The nanobody covered a patch of short strands and flanking loops on the target, an NfeD-like C-terminal partner-binding domain. The strands offered small hydrophobic side chains bordered by arginines, while the loops supplied a tryptophan and several acidic residues. Every structure and binding effect described here was computed, and none was measured.

Target sequence: MHSDLSPSGRTGVLLVGTRGQRGPGEVLIRIRGGLETFLAWSDTELPKGTTVLVVDTRGRRTVDVVAWDASEPTS

Starting nanobody: EVQLQESGGGLVQAGGSLRLSCAASGRISRNLIMGWFRQAPGKEREFVAEINWAIGSAYYADSVKGRFTISRDNAKNTVYLQMNSLKPEDTAVYYCAAMRIGSFEFAYWGQGTQVTVSS

Computed backbone of the complex, before any changes:
């Protein structure tokens, strides 16, 4: 069970792109009504501006992310 | 482009329960966070709960955690707030709100529904 302080399960936007295994990016996450920046790792390179889902945390303000698939709108 | 309409408010005794509904219409997509806020007289509007429309992950203000549950019914484009163990301090106008994922502010708001908890 994630606490309300945990970033897991939240969405965010990359401020700095990720480089896969070569290095983290930075993600801006809305948490507890505020905005916080975390270091973000992903398996693949994700560019700045990508919307992501946080799937795990590593501690020390570092998270694992995957791209959020926004391709299925309902009108 | 998203329109929100709350319902289910009313008068209830302390310790009781009430369920609010929020019907959403317009351009509804998987890319929404839906939420509930409340405002008591003389106080600032405060966050109550939110839910990711697509995956159902939910988050709560500390003051309501364990007593309130947010849920959604994707087929009905409706979000619910189940409020249990109500206290007089929960008295407020409750607002449904929506935010597109990727933005940082709730941009769509309902007109509010009054909840009054009497002792």
């Amino acid at each position: 069970m994630h606490s309300d302080l945990s970033p897991s399960g939240r969405t965010g936007v990359l401020l700095v792109g990720t480089r896969g295994q070569r290095g983290p990016g930075e993600v801006l996450i809305r948490i507890r009504g505020g905005l916080e920046t975390f270091l973000a790792w992903s398996d693949t390179e994700l560019p700045k501006g990508t919307t992501v889902l946080v799937v795990d945390t590593r501690g020390r303000r570092t998270v694992d992310v995957v791209a959020w698939d926004a391709s299925e709108p309902t009108s | 482009e998203v329109q929100l309409q709350e319902s289910g408010g009313g008068l209830v005794q302390a310790g009781g329960s009430l369920r609010l509904s929020c019907a959403a219409s317009g351009r509804i997509s998987r890319n929404l966070i839906m939420g509930w806020f409340r405002q008591a007289p003389g106080k600032e509007r405060e966050f109550v709960a939110e839910i990711n429309w697509a995956i159902g992950s939910a988050y709560y203000a500390d003051s309501v955690k364990g007593r309130f549950t947010i849920s959604r019914d994707n087929a009905k484009n409706t979000v619910y707030l189940q409020m249990n163990s109500l206290k007089p301090e929960d008295t407020a106008v409750y607002y449904c709100a929506a935010m597109r994922i990727g933005s940082f502010e709730f941009a769509y708001w309902g007109q509010g529904t009054q909840v009054t908890v009497s002792s």

Residues are numbered sequentially along each chain, without an antibody numbering scheme. At the start, the binder's N31, A54, I55 and I101 gathered around target W68, and its F104 lay against target V13, L28 and L35. Target R30 formed a salt bridge with binder E50 and rested against binder M99 and F106. The binder's S57, Y59, Y60 and K65 met the target's N-terminal stretch, from D4 to R10.

All mutations were in the binder. Each variant was made from, and compared with, the best design so far, called the template.

## Variant 1: R30S and M99I

With R30S and M99I, predicted binding was weaker. In the template, the binder's own R30, in CDR1, only grazed target W68, D69 and E72, while M99 in CDR3 lay against target R30. The variant could not be placed reliably on the target, so its contacts could not be read. The starting design remained the template.

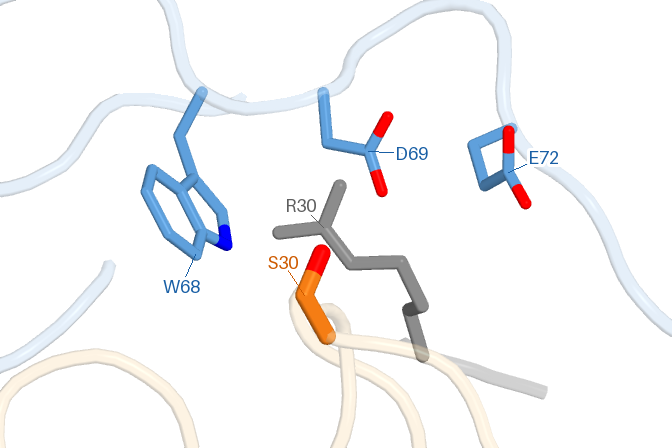
R30S beside target W68, D69 and E72, with the old side chain in gray, the new one in orange and target residues in blue. The close-ups each come from a single predicted structure, whose polar contacts are dashed; the text goes by what most predictions agree on, which may be fewer bonds.

## Variant 2: M99I

M99I alone was also inferior by the score, and again no dependable pose emerged. This mutation was therefore harmful without R30S. Methionine is unbranched and flexible, and it may follow the long side chain of target R30 in a way that isoleucine, branched close to the backbone, cannot. M99 was retained.

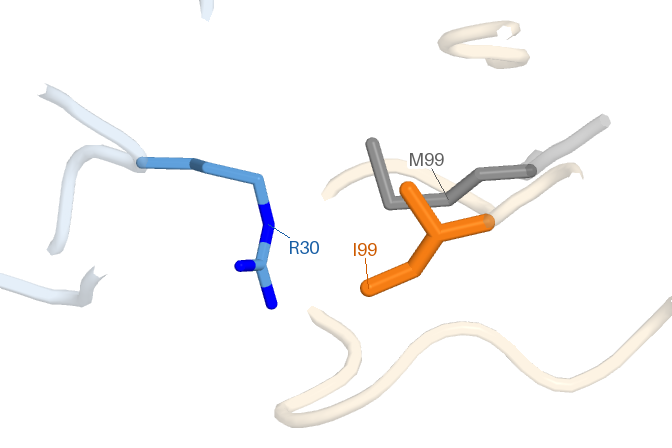
M99I next to target R30.

## Variant 3: A54W and M99D

The modelled interface deteriorated with A54W and M99D, and both were dropped. A54 in CDR2 had touched target W68, and M99 had touched target R30. An aspartate might in principle pair with that arginine, but the binding position was too uncertain to show it. Lost nonpolar contact at 99 or excess bulk at 54 could each have been responsible.

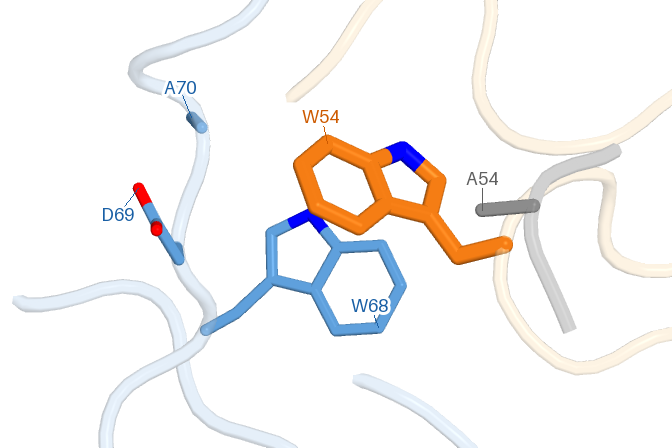
A54W, laid onto the template's pose, with target W68, D69 and A70.

## Variant 4: A54M and I101V

A54M together with I101V made predicted binding stronger. Where alanine had reached only target W68, M54 extended to A70 and P73 as well. V101 in CDR3, although smaller than isoleucine, still sat against target T11 and W68. The pose shifted, and binder Y59 gained a hydrogen bond to the backbone of target R10.

Wider coverage of the W68 loop is a plausible explanation, but neither mutation was tested alone. Both went into the new template.

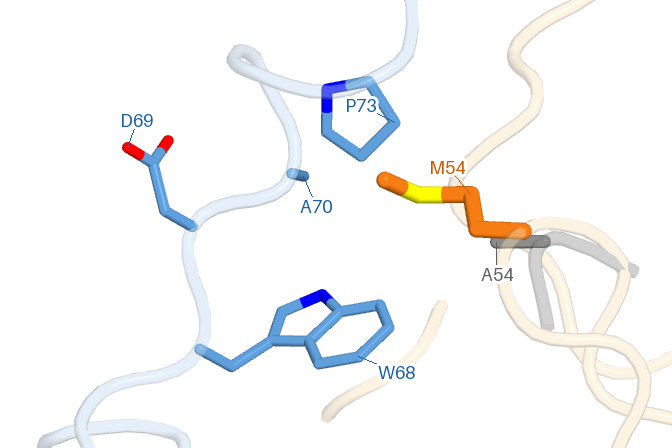
A54M among target W68, D69, A70 and P73.

## Variant 5: F104Y

The modelled interaction got weaker with F104Y. The phenylalanine in CDR3 had covered target V13, L28 and L35. Tyrosine kept V13 and L28 and made a hydrogen bond through its backbone to target R30, but it left L35.

Farther away, the backbone of binder Y60 lost its hydrogen bond to target D4, although an unfavorable approach of binder D62 to D4 also disappeared. In this setting the losses apparently outweighed the gains, and the template was unchanged.

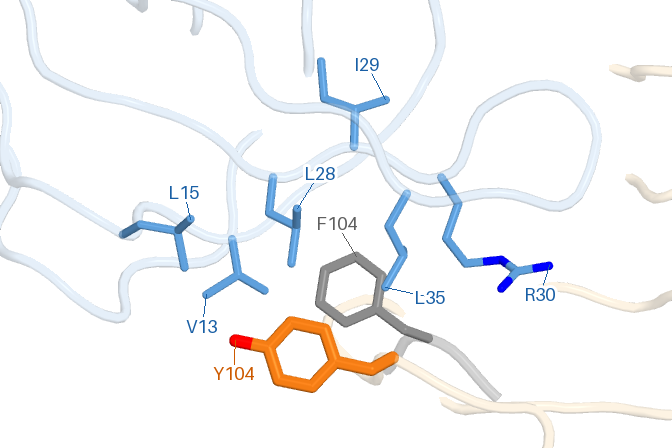
F104Y with target V13, L28, R30 and L35.

## Variant 6: R30Q and V101Y

Predicted binding was far weaker after R30Q and V101Y, and neither was kept. Binder R30 had merely brushed target T74, whereas V101 was seated against T11 and W68. A tyrosine may be too large for that seat, but with two mutations and no trustworthy pose, this remained an inference.

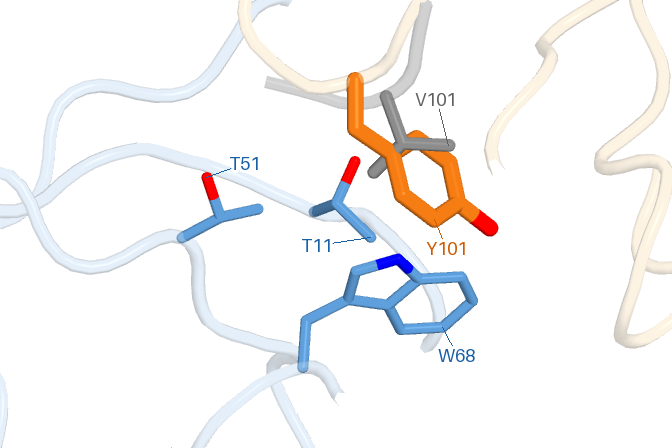
V101Y, superimposed on the template's pose, with target T11, T51 and W68.

## Variant 7: Y59F

Y59F improved the modelled interface. The CDR2 tyrosine had contacted target M1, D4 and R10 and formed hydrogen bonds to the backbone of S8 and R10. Phenylalanine gave up that bonding and lay against D4, G9 and R10. Binder I55 also reached target L53, and binder D62 no longer sat close to the like charge of target D4.

Removing the hydroxyl may have let the ring and its neighbors settle more favorably, which would have repaid the lost hydrogen bonds. This variant became the template.

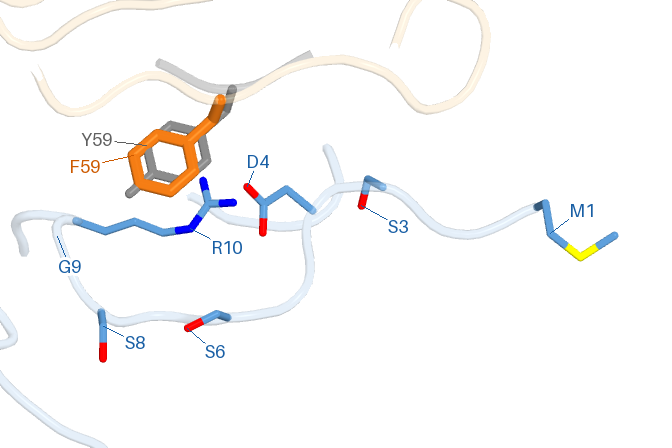
Y59F against the target's N-terminal stretch, including D4, S8, G9 and R10.

## Variant 8: R27K and F104Y

The combination of R27K and F104Y was inferior by the score and was set aside. Position 27 in CDR1 made no lasting contact with the target as either arginine or lysine. Y104 touched target L28 and L35 but lost V13, and binder F59 came away from target D4. As in variant 5, the tyrosine covered only part of the hydrophobic patch, which may have been the cost.

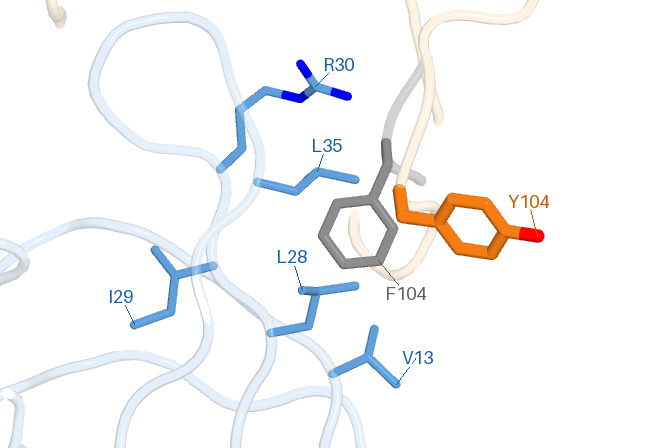
F104Y near target V13, L28 and L35.

## Variant 9: R100M and F104H

R100M with F104H weakened the modelled interaction. Neither residue at CDR3 position 100 engaged the target steadily. Of the patch that phenylalanine had covered, H104 retained only target L35, as might be expected of a smaller, more polar ring. Binder F59 also lost target D4, and binder D62 moved back near that negative charge. The template stayed as it was.

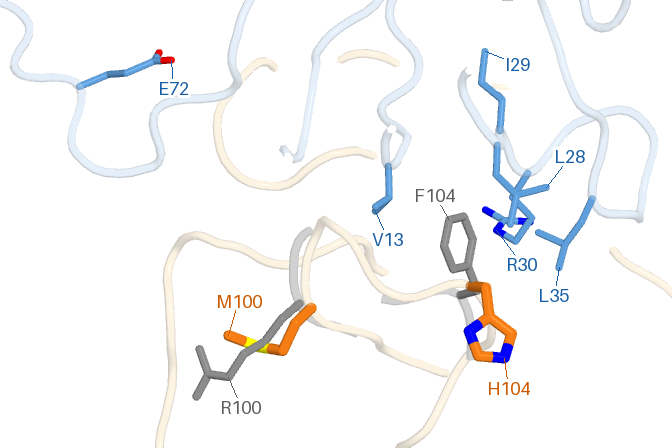
F104H and R100M, with target V13, L28, L35 and E72 among the residues drawn.

## Variant 10: S103R and F104Y

When S103R accompanied F104Y, predicted binding was stronger. This time the tyrosine kept target V13, L28 and L35 together and added hydrogen bonds to the backbone of V13 and L28. Position 103 had no steady contact before or after.

Tyrosine thus seemed useful when it could bond to the strands without giving up hydrophobic coverage. R103 may have influenced the shape of CDR3, but the contacts did not show how, and it was never tested alone. Both mutations were carried forward.

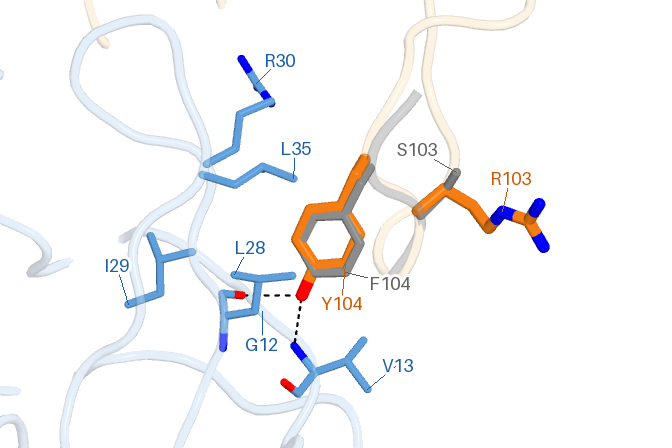
F104Y and S103R by target G12, V13, L28 and L35.

## Variant 11: S57V and R100P

S57V and R100P gave a design that was superior by the score, and it became the template. S57 in CDR2 had touched target G9 and formed a hydrogen bond to its backbone, whereas valine kept only the nonpolar contact. P100, like the arginine before it, had no steady partner on the target.

The contacts did not explain the gain. Valine may suit the flat surface at a glycine, or proline may have stiffened CDR3 in a useful shape.

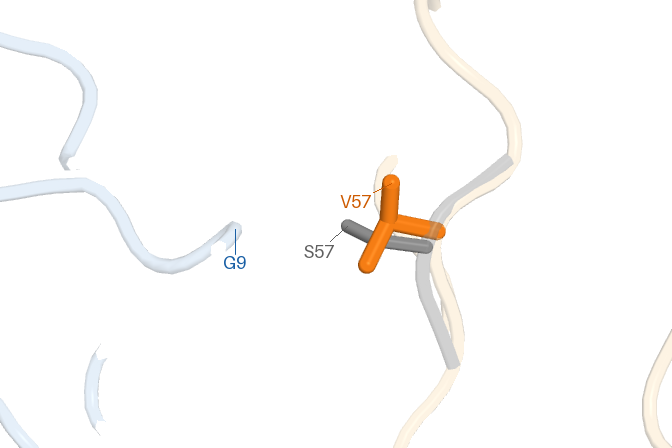
S57V next to target G9.

## Variant 12: Y104N

The modelled interface deteriorated sharply with Y104N. Asparagine touched only target L35, losing both the nonpolar contact with V13 and L28 and the hydrogen bonds to their backbone. Binder I55 also slipped off target L53. This lone mutation suggested that a polar group was of little use without a ring large enough to span the patch. Y104 stayed.

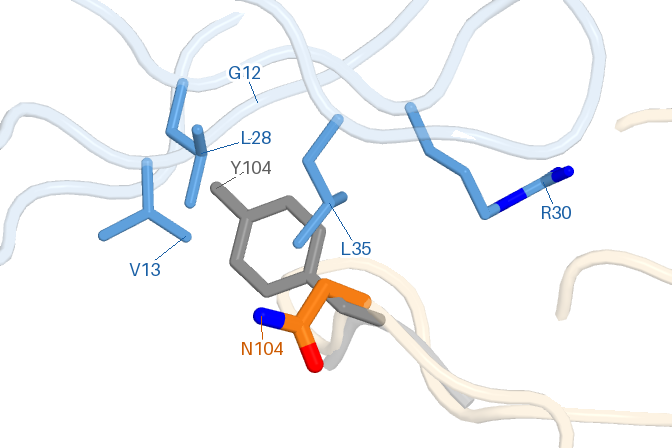
Y104N with target V13, L28 and L35.

## Variant 13: V57Q and F59D

With V57Q and F59D, the modelled interaction got weaker, and the pair was not adopted. Q57 reached target R10 as well as G9. D59 traded the ring's contact with G9 and R10 for a salt bridge to R10, and it also touched target R32 and formed a hydrogen bond to its backbone. Binder framework residue F47 gained target R32 and G33, while binder I55 lost L53.

The new contacts looked attractive, but exposed charges pay to shed water, and the salt bridge may not have made up for the missing ring.

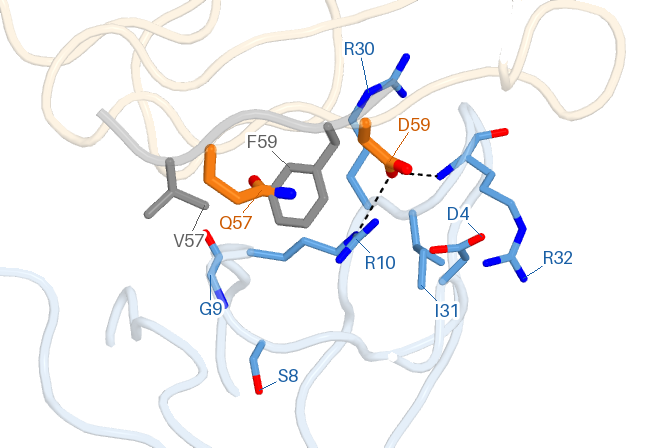
F59D and V57Q near target G9, R10 and R32.

## Variant 14: G102S and Y104R

G102S plus Y104R was far inferior by the score and was discarded. G102 in CDR3 had lightly touched target V13 and T51, near the patch held by Y104. No credible pose was found for the variant. Arginine would bring a positive charge to a hydrophobic surface beside target R30, and serine might restrict the loop, so either could have done the damage.

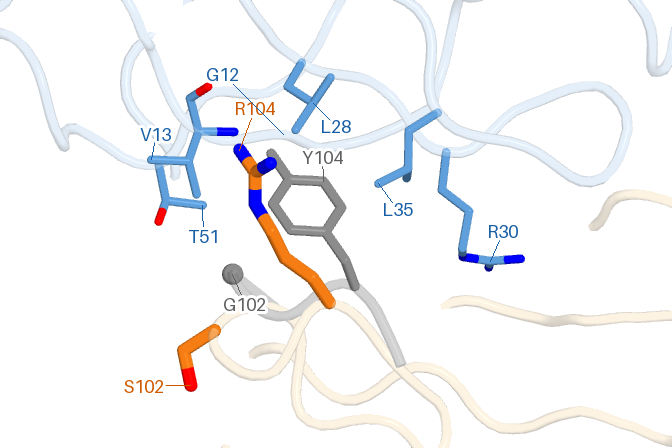
Y104R and G102S, overlaid on the template's pose, with target V13, L28, R30, L35 and T51.

## Variant 15: I33V and Y104S

Predicted binding became much weaker with I33V and Y104S. I33 in CDR1 had only skimmed target R30, and valine made no steady contact. S104 kept target L35 but lost all interaction with V13 and L28, and binder I55 again left target L53. The resemblance to Y104N pointed to the missing ring, although I33V may have contributed. Neither mutation was kept.

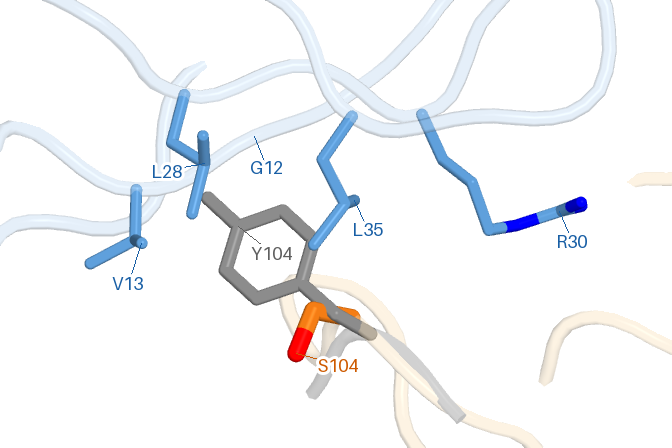
Y104S beside target V13, L28 and L35.

## Variant 16: F59Y and G102A

F59Y and G102A caused a large deterioration in the modelled interface, leaving the template in place. F59 had rested on target G9 and R10, and G102 had been just within reach of V13 and T51. The variant's placement was too uncertain to interpret. Tyrosine at 59 had been compatible with a clear pose in earlier designs, which cast some suspicion on the loss of glycine.

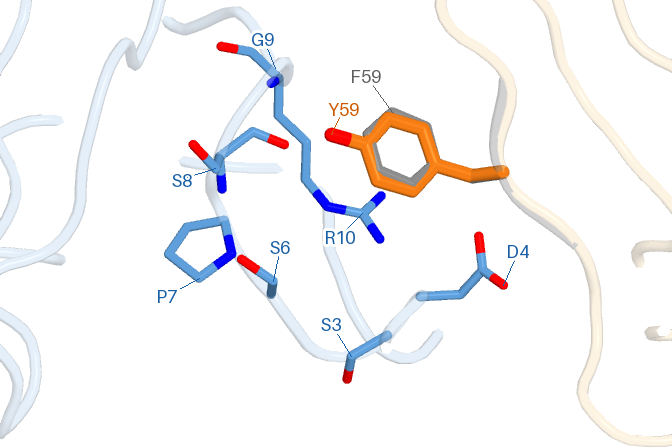
F59Y, placed on the template's pose, with target D4, S8, G9 and R10.

## Variant 17: I33L and V101L

Although chemically conservative, I33L and V101L made the modelled interaction far weaker and were rejected. I33 had been marginal at target R30, while V101 fitted against T11 and W68. No reliable pose resulted. Since valine and isoleucine had both been accommodated at 101, the site may prefer branching close to the backbone, but I33L could also have disturbed the binder.

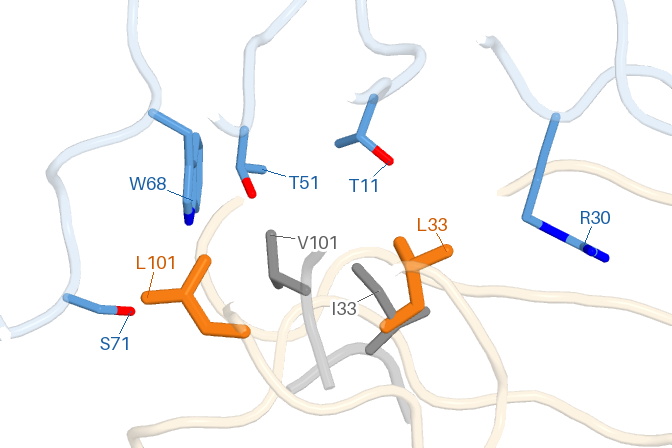
V101L and I33L with target T11, R30 and W68.

## Variant 18: G102A and F106Y

The variant carrying G102A and F106Y was far inferior by the score and was not retained. A102 pressed against target T51, and binder V101 gained a backbone hydrogen bond to target T11. However, Y106 in CDR3 only grazed target R30, which phenylalanine had contacted firmly, and binder V57 and F59 both lost target G9.

Every replacement of G102 had accompanied a large drop, suggesting that the loop needed glycine's small size or flexibility, though each came with a second mutation.

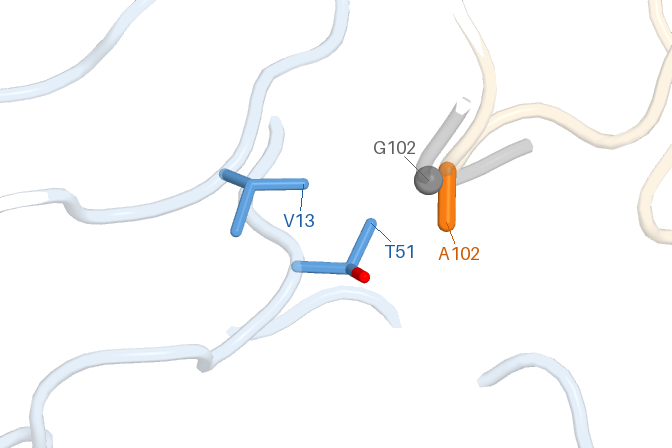
G102A near target V13 and T51.

## Variant 19: F59Y and Y104F

Restoring the starting residues through F59Y and Y104F gave weaker predicted binding, so the template stood. Y59 regained its hydrogen bond to the backbone of target S8 and kept R10, but left G9. F104 still covered target V13, L28 and L35, without the hydrogen bonds to their strands. Binder I55 lost target L53. The result fitted the idea that a hydroxyl was useful at 104 and unhelpful at 59 in this template, without separating the two effects.

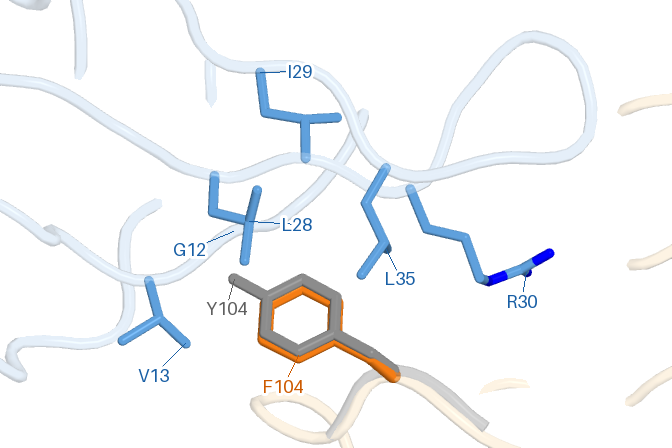
Y104F with target V13, L28 and L35.

## The resulting design

The best design overall was variant 11, carrying A54M, S57V, Y59F, R100P, I101V, S103R and F104Y. Its predicted binding was far stronger than that of the starting nanobody, and its interface was modelled with confidence.

Final sequence: EVQLQESGGGLVQAGGSLRLSCAASGRISRNLIMGWFRQAPGKEREFVAEINWMIGVAFYADSVKGRFTISRDNAKNTVYLQMNSLKPEDTAVYYCAAMPVGRYEFAYWGQGTQVTVSS

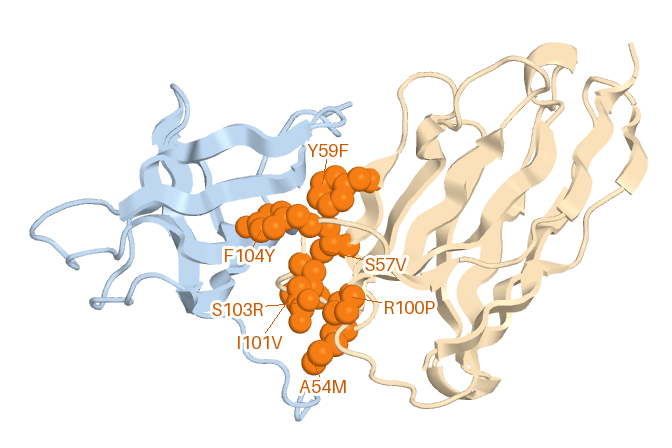
The whole final complex, with the target in pale blue, the binder in pale orange and the side chains that differ from the start as orange spheres.

## What the target wanted

The predictions favored a large aromatic residue at binder position 104, spanning target V13, L28 and L35. Tyrosine was preferred only when it covered that whole patch and bonded to the strand backbone, as it did once R103 was present. Variants with histidine, asparagine, serine or arginine there all fared worse.

Around target W68, they favored moderately sized nonpolar side chains: binder M54, I55 and V101, supported by N31 and N52. Designs with tryptophan at 54, or tyrosine or leucine at 101, lost their defined pose, though always alongside another mutation. At target G9 and R10, the preferred pairing was binder V57 and F59, and nonpolar coverage did better there than extra hydrogen bonds or a salt bridge.

Target R30 was held by the charge of binder E50 and by contact with M99 and F106, and the predictions favored leaving that group intact, with the clearest evidence for M99. At the edges, the final model had salt bridges from binder K65 to target D4 and from binder R30 to target E72, and the backbone of binder Y60 also bonded to D4. In CDR3, the results favored keeping G102, along with P100 and R103, whose individual contributions remained unresolved.